# Designing a minibinder for a DUF1987 protein

The target is a DUF1987 domain-containing protein from Catalimonadaceae.

Target sequence: MEPLQIAATPTSPEVQMNAQKGHFILRGVSDEEDALGFYFPLIQWMDNYVQHSQDHTTLDIQLKYFNTASAKALFEIVKRMGVLHKSGKNIEVNWFYDAEDPVLKEDIEQFADLTDVPINVTSGAQLS

Starting binder sequence: SISRMTFILIFLEGMEPDEGLEALDKLIKKSGGKERETLKKFRKELKKDPEKFKKEIREYLAQ

Backbone model:
Amino acid sequence: MEPLQIAATPTSPEVQMNAQKGHFILRGVSDEEDALGFYFPLIQWMDNYVQHSQDHTTLDIQLKYFNTASAKALFEIVKRMGVLHKSGKNIEVNWFYDAEDPVLKEDIEQFADLTDVPINVTSGAQLS
Amino acid sequence: SISRMTFILIFLEGMEPDEGLEALDKLIKKSGGKERETLKKFRKELKKDPEKFKKEIREYLAQ
Repeated sequence: MEPLQIAATPTSPEVQMNAQKGHFILRGVSDEEDALGFYFPLIQWMDNYVQHSQDHTTLDIQLKYFNTASAKALFEIVKRMGVLHKSGKNIEVNWFYDAEDPVLKEDIEQFADLTDVPINVTSGAQLS
Repeated sequence: SISRMTFILIFLEGMEPDEGLEALDKLIKKSGGKERETLKKFRKELKKDPEKFKKEIREYLAQ
């Protein structure tokens, strides 16, 4: 399965989807008015990935900001991680926030509280 | 920041109806006051006509 890579813009994040490693990265700013349009190729890519996934899949989210439209798209992405989890695969979802940004932290925590998919909410921009 | 009710509506629109009813039941049990009454209204409308309820969510979110 070919990787999906999208370069960041001022209003849309960098996307790195690596099927061979089972490692997905969203990095930057998510402020598109049509966020589902931006994320649709990623969501389609994930729908294919879940049928032939790795045993371990990691999603790292490093968004400095996300708008309401992006929250909808991010829920659809996290739901696909949930599909893997329910199928018996191992998942890890890490959502990073800047410790200096309490509004972002609150938005991430509200998102995490409302999903059954386990999310590690972590301060700082850490990709290891 | 995004309001808690907006997050709840986003999540409900993206769930299958049975999943949404289960999620609402859990949220209602942990809620009180105006939030609880609003969630009970959502549950009734989702159960009665899921597609109409989701259409109304999408219209609300598009504002």

Every structure and binding outcome here comes from computational prediction, not from measurement.

## The opening loop, first helix and connecting loop

Compared with the starting design, the first incumbent, do the binder mutations I2->F and M15->D improve binding?

Result: No, predicted binding declines sharply. In the incumbent, binder I2 in the opening loop rests on target F66 and T68, while binder M15, between the first two helices, touches target F75. The mutant cannot be placed reliably, so its contacts are unknown.

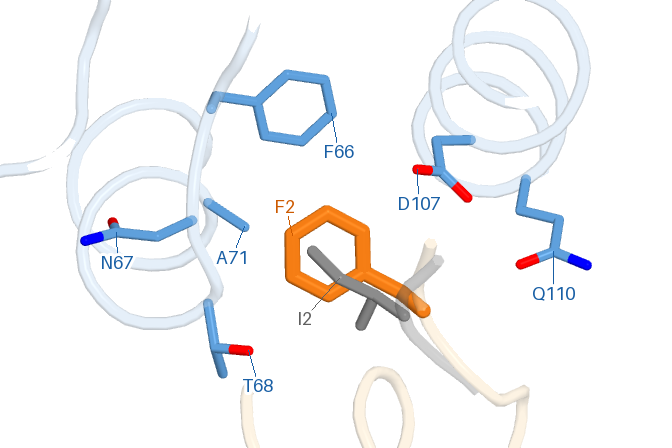
I2->F near target F66, T68 and D107, with the old side chain gray, the new one orange and target residues blue. Only one of the repeated predictions is pictured each time, with dashes for its possible hydrogen bonds; the text goes by what most predictions agree on, which may be fewer bonds.

Would I2->L with T6->R help or hurt the interaction?

Result: Hurt, by prediction. Binder L2 still touches target T68 but loses F66 and a backbone hydrogen bond to Q110. In the first helix, binder R6 hydrogen-bonds to target T68, which threonine only grazes. That gain apparently cannot offset the losses.

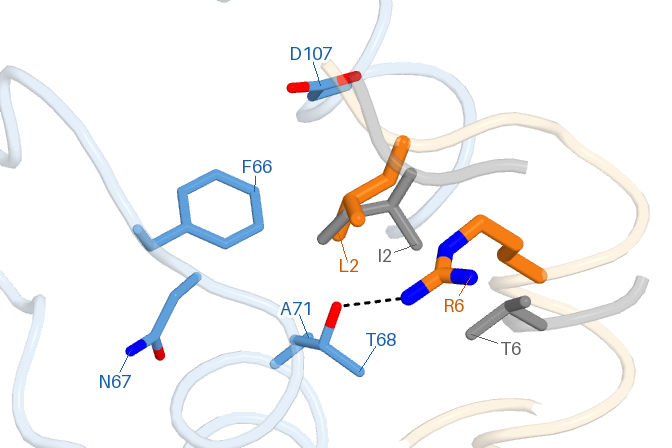
I2->L and T6->R beside target F66, T68 and D107.

What do I2->R and F7->A do to binding?

Result: Decline, predicted to be large. Binder F7 in the first helix lies against target F66, D107, Q110, F111 and L114. Alanine probably leaves this largely nonpolar patch uncovered, but no dependable pose emerges, and either mutation could be responsible.

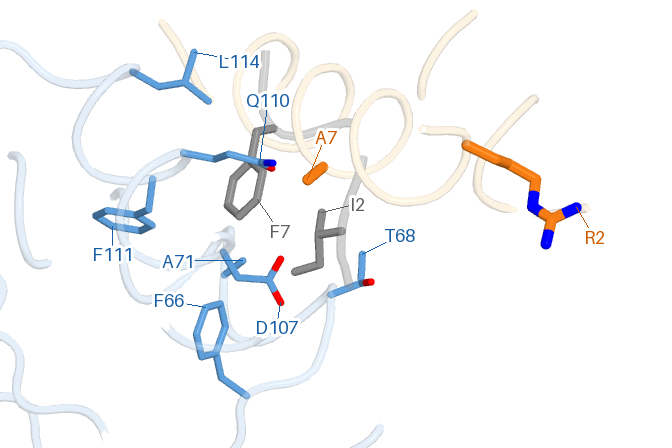
F7->A and I2->R with target F66, T68, F111 and L114.

Does the design with F7->K and E13->W bind better than the incumbent?

Result: No, modelled binding is far worse. Lysine brings a charge to the nonpolar patch, and tryptophan cannot reproduce the salt bridge from binder E13 to target K72. Both are plausible costs, though the new arrangement is too uncertain to inspect.

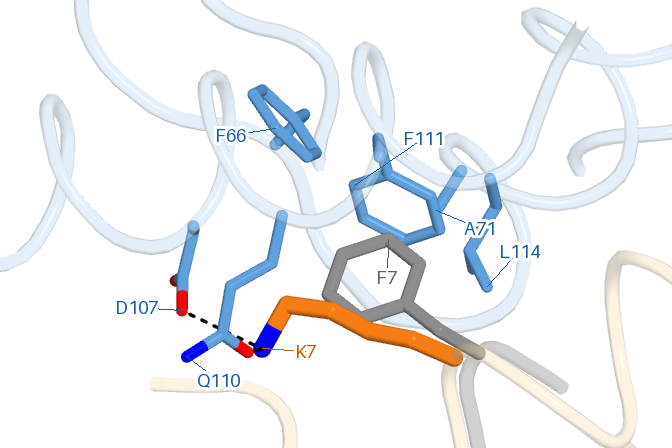
F7->K among target F66, Q110, F111 and L114.

Would F7->L with M15->Y help or hurt?

Result: Help, in the prediction, and this design becomes the incumbent. Binder L7 retains only target Q110 among the phenylalanine's partners. Binder Y15 preserves the contact with target F75 and adds a hydrogen bond to the backbone of target L114, while binder K26 gains a salt bridge to target D116. Tyrosine's ability to both pack and hydrogen-bond may help, although its effect is not isolated.

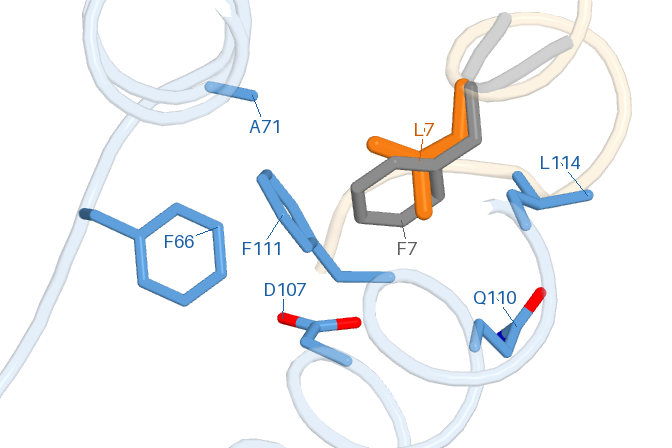
F7->L facing target F66, Q110, F111 and L114.

## The helical face and its edges

How do I2->A and L27->M affect binding?

Result: Decline, and a steep one as computed. Binder A2 loses target F66 and T68 and only brushes D107, while binder M27 in the second helix touches target L114 as leucine does. Binder R4 also loses its salt bridge to target D113, and binder F11 parts from target F111 and T115. Shortening the loop side chain may loosen the neighboring helix.

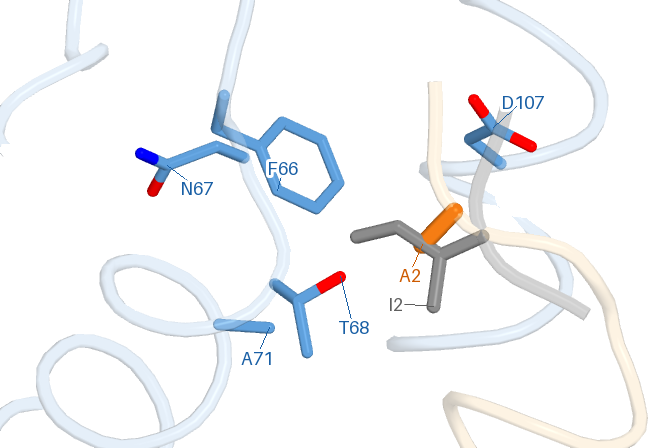
I2->A near target F66, T68 and D107.

Do F11->I and E13->V, both in the first helix, improve on the incumbent?

Result: No, predicted binding declines. Binder I11 holds target F75 and L114 but no longer reaches F111 or T115. Binder V13 gives up the salt bridge to target K72, and binder Y15 loses its hydrogen bond. Reduced packing and lost polar contacts could both contribute.

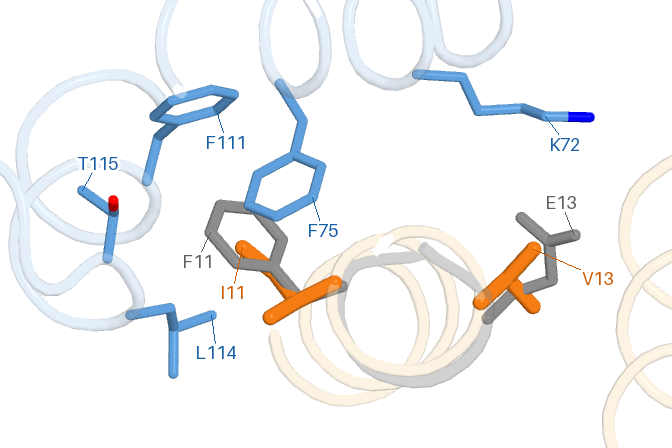
F11->I and E13->V with target K72, F75, F111 and L114.

Would I2->L with I8->Y help or hurt the interaction?

Result: Hurt, badly, according to the model. Binder L2 keeps the isoleucine's contacts, and binder Y8 in the first helix still meets target L114, so the mutated sites explain little. The cost may lie in two lost salt bridges, binder R4 to target D113 and binder K26 to target D116.

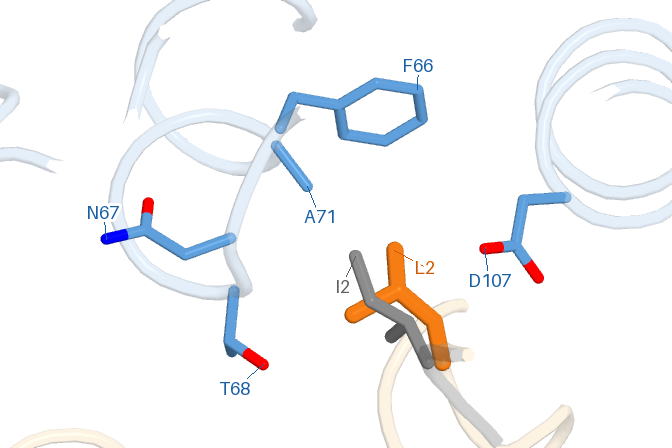
I2->L beside target F66, T68 and D107.

What verdict describes the effect of R4->Q with F11->L?

Result: Decline, with a large predicted drop. Neutral glutamine cannot form the salt bridge from the binder's first helix to target D113, and leucine offers less surface than the ring of binder F11. Without a trustworthy pose, neither explanation can be checked.

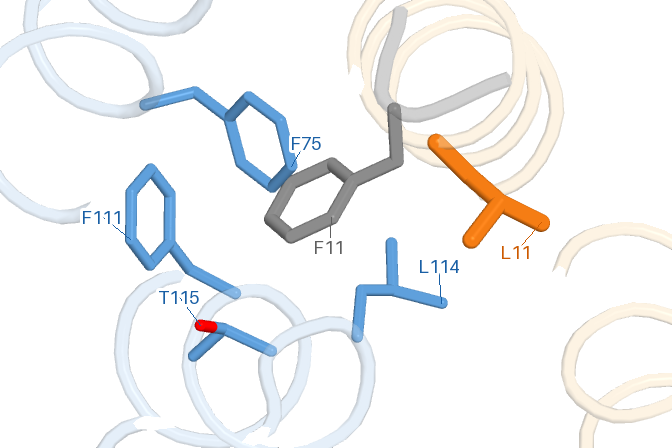
F11->L among target F75, F111, L114 and T115.

Does pairing F11->L with G14->A improve binding over the incumbent?

Result: Yes, predicted binding improves, and both mutations carry forward. Binder L11 touches only target F75 and L114. Binder A14 trades glycine's backbone hydrogen bond to target K79 for packing against target K72 and E76. Binder I10 gains target T68 and F75, while binder Y15 gains target K79 but loses its hydrogen bond. Alanine may fill a small gap and steady the first helix. Leucine at position 11 is evidently tolerable in this pairing.

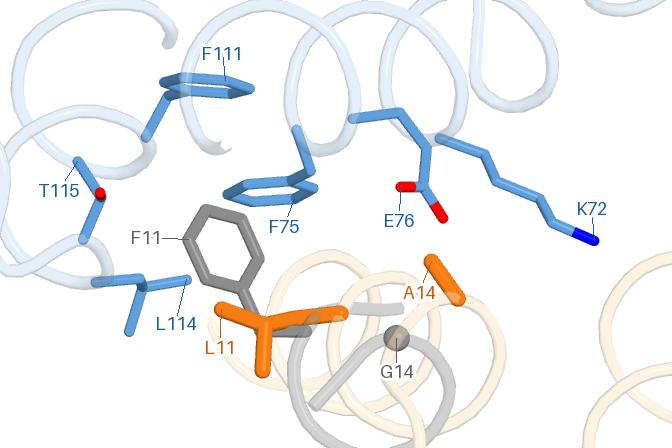
F11->L and G14->A with target K72, F75, E76 and L114.

Would L11->F with A23->W help or hurt?

Result: Help, as modelled, making this the incumbent. Restored binder F11 again reaches target F111 and T115 alongside F75 and L114. In the second helix, where alanine makes no lasting contact, binder W23 lies against target L114 and hydrogen-bonds to its backbone. Binder R4, L7 and A14 gain target L114, F111 and F75, respectively. The two aromatic residues seem to enclose the nonpolar patch more fully, though their contributions cannot be separated.

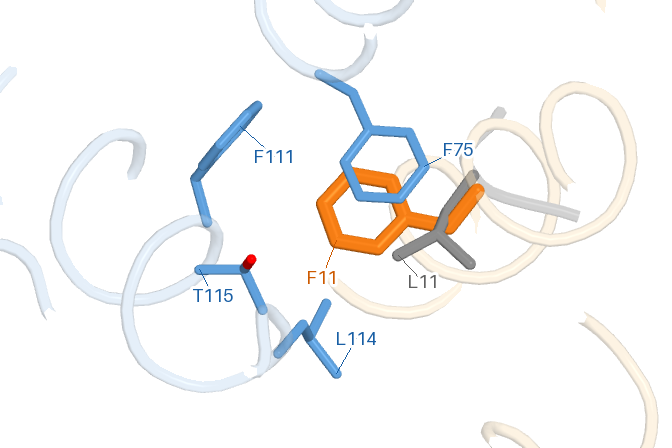
L11->F facing target F75, F111, L114 and T115.

## The rim around the nonpolar patch

What follows from I2->K and E13->Y?

Result: Decline, predicted to be severe. Binder K2 keeps the isoleucine's contacts and adds a salt bridge to target D107, a hydrogen bond to the backbone of target F66 and packing against target N67. Binder Y13 leans on target K72 in place of the salt bridge, and binder F11 loses target T115. Those losses may outweigh the added loop contacts.

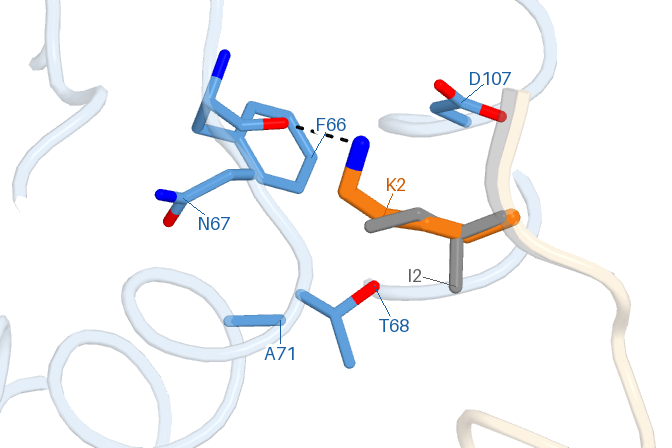
I2->K near target F66, N67 and D107.

Does the design carrying I10->T and Y15->W bind better than the incumbent?

Result: No, computed binding falls steeply. Smaller, more polar binder T10 keeps target K72 but loses A71. Binder W15 stays against target F75 and exchanges contact with target K79 for a hydrogen bond to E76. Binder R4 and F11 also shed contacts, suggesting that the first helix sits less snugly.

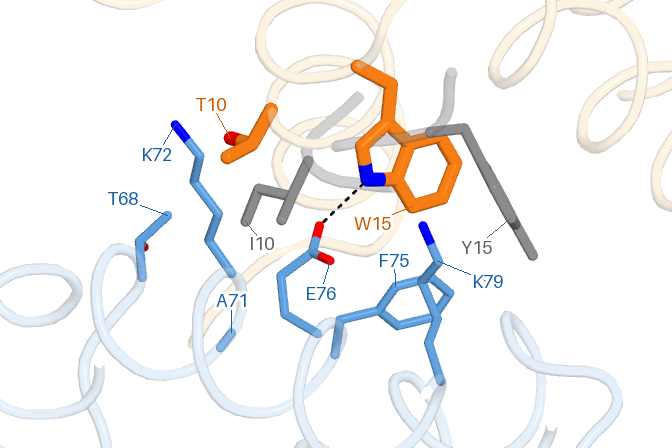
Y15->W and I10->T with target A71, K72, F75, E76 and K79.

Would R4->V with L7->I help or hurt the interaction?

Result: Hurt, by a wide predicted margin. Binder V4 retains target Q110 but loses L114 and the salt bridge to D113. Binder I7 retains target Q110 and L114 but misses F111. Valine lacks arginine's reach and charge, and isoleucine's branching near the backbone may fit less well.

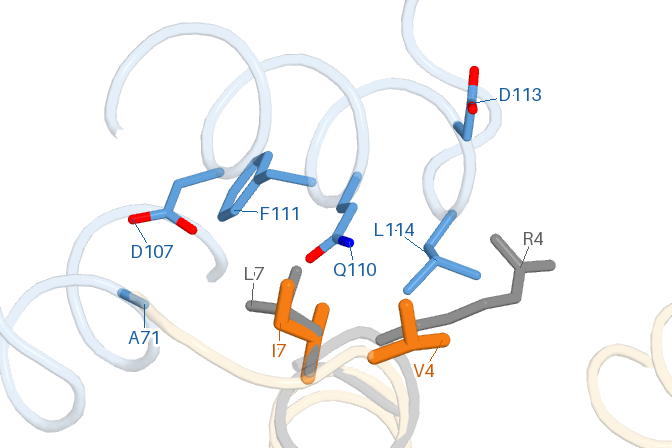
L7->I and R4->V beside target Q110, F111, D113 and L114.

What verdict sums up R4->S with I10->W?

Result: Decline, a large one in the prediction. Serine removes the charge that pairs with target D113, and tryptophan may be too bulky for the place binder I10 occupies against target A71 and K72. The model finds no convincing placement, so both reasons remain tentative.

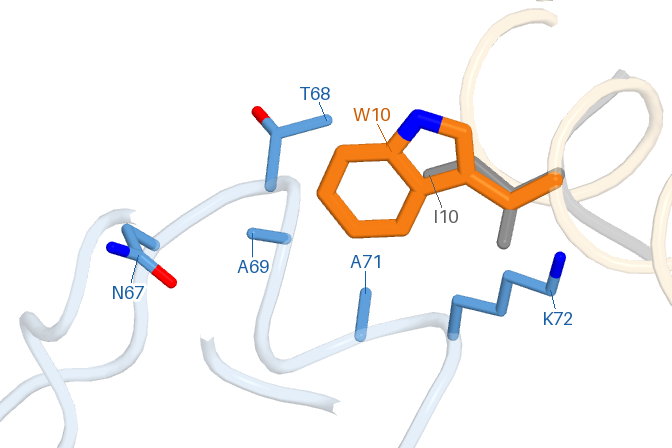
I10->W overlaid on the incumbent's pose, near target T68, A71 and K72.

Do A14->G and Y15->M, which restore the starting residues, improve on the incumbent?

Result: No, modelled binding declines. Binder G14 only skims target K72, E76 and K79, whereas alanine sits against target K72 and F75. Binder M15 keeps target F75 but loses K79. Binder L7 and I10 also lose packing, and new salt bridges elsewhere apparently do not compensate.

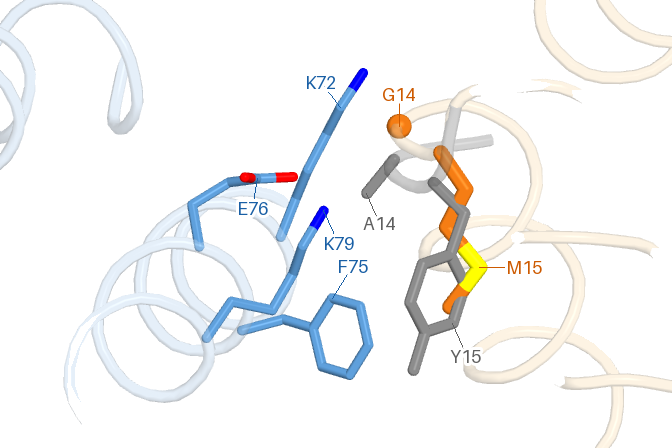
A14->G and Y15->M with target K72, F75, E76 and K79.

Would S3->I with Y15->V help or hurt?

Result: Hurt, and greatly, as predicted. Neither residue at binder position 3, in the opening loop, engages the target consistently. Binder V15 touches target F75 but not K79, while binder R4 loses target L114 and binder F11 loses target T115. Valine may be too short here, though an indirect effect from position 3 is possible.

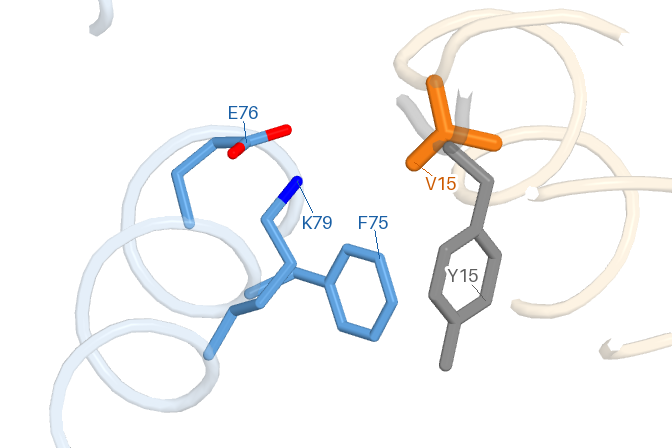
Y15->V near target F75, E76 and K79.

What do T6->Q and A14->Y do to binding?

Result: Decline, computed to be large. Binder Q6 loses threonine's light touch on target T68. Binder Y14 keeps target K72 and F75 and adds packing and a hydrogen bond with E76. However, binder R4, I10 and Y15 lose target L114, A71 and K79, respectively, suggesting that the large ring displaces its neighbors.

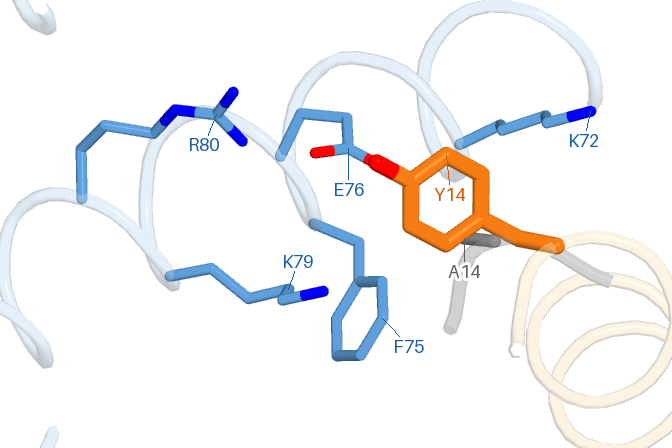
A14->Y among target K72, F75, E76 and K79.

## The whole interface

The best design is the incumbent formed by L11->F and A23->W. Relative to the start it carries F7->L, G14->A, M15->Y and A23->W, and it is predicted to bind far better, with a confidently modelled interface.

Final binder sequence: SISRMTLILIFLEAYEPDEGLEWLDKLIKKSGGKERETLKKFRKELKKDPEKFKKEIREYLAQ

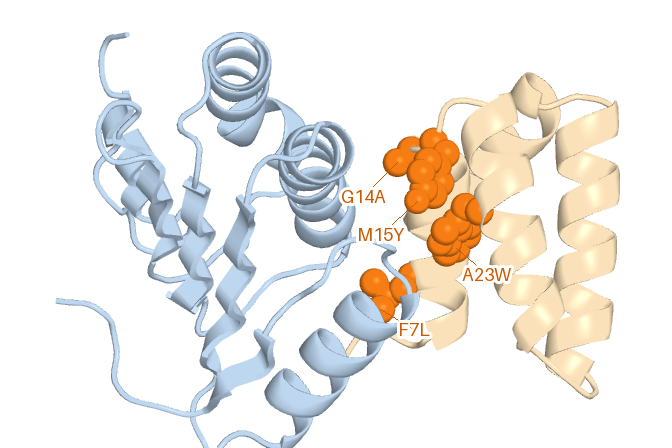
The final complex, with the target pale blue, the binder pale orange and side chains that differ from the start as orange spheres.

What does this target want from a binder? The predictions favor nonpolar coverage of target F75, F111 and L114, supplied by binder L7, I8 and F11 in the first helix and W23 and L27 in the second. Beside that patch they favor nonpolar isoleucine at binder position 10, a small alanine at 14, and tyrosine at 15 to span target F75 and K79. Binder I2 holds the opening loop against target F66. Complementary charges line the rim, where binder R4, E13 and K26 pair with target D113, K72 and D116, respectively.

Because the mutations come in pairs, these preferences for single positions are inferences. Still, every design that replaces binder I2, R4, I10 or E13 is predicted to bind worse, as are those with alanine, lysine or isoleucine at position 7 or a bulky tyrosine at 14. The predictions favor extending the packing around target F75 and L114, and avoiding new rim contacts that come at the expense of that packing or of the salt bridges to target D113 and K72.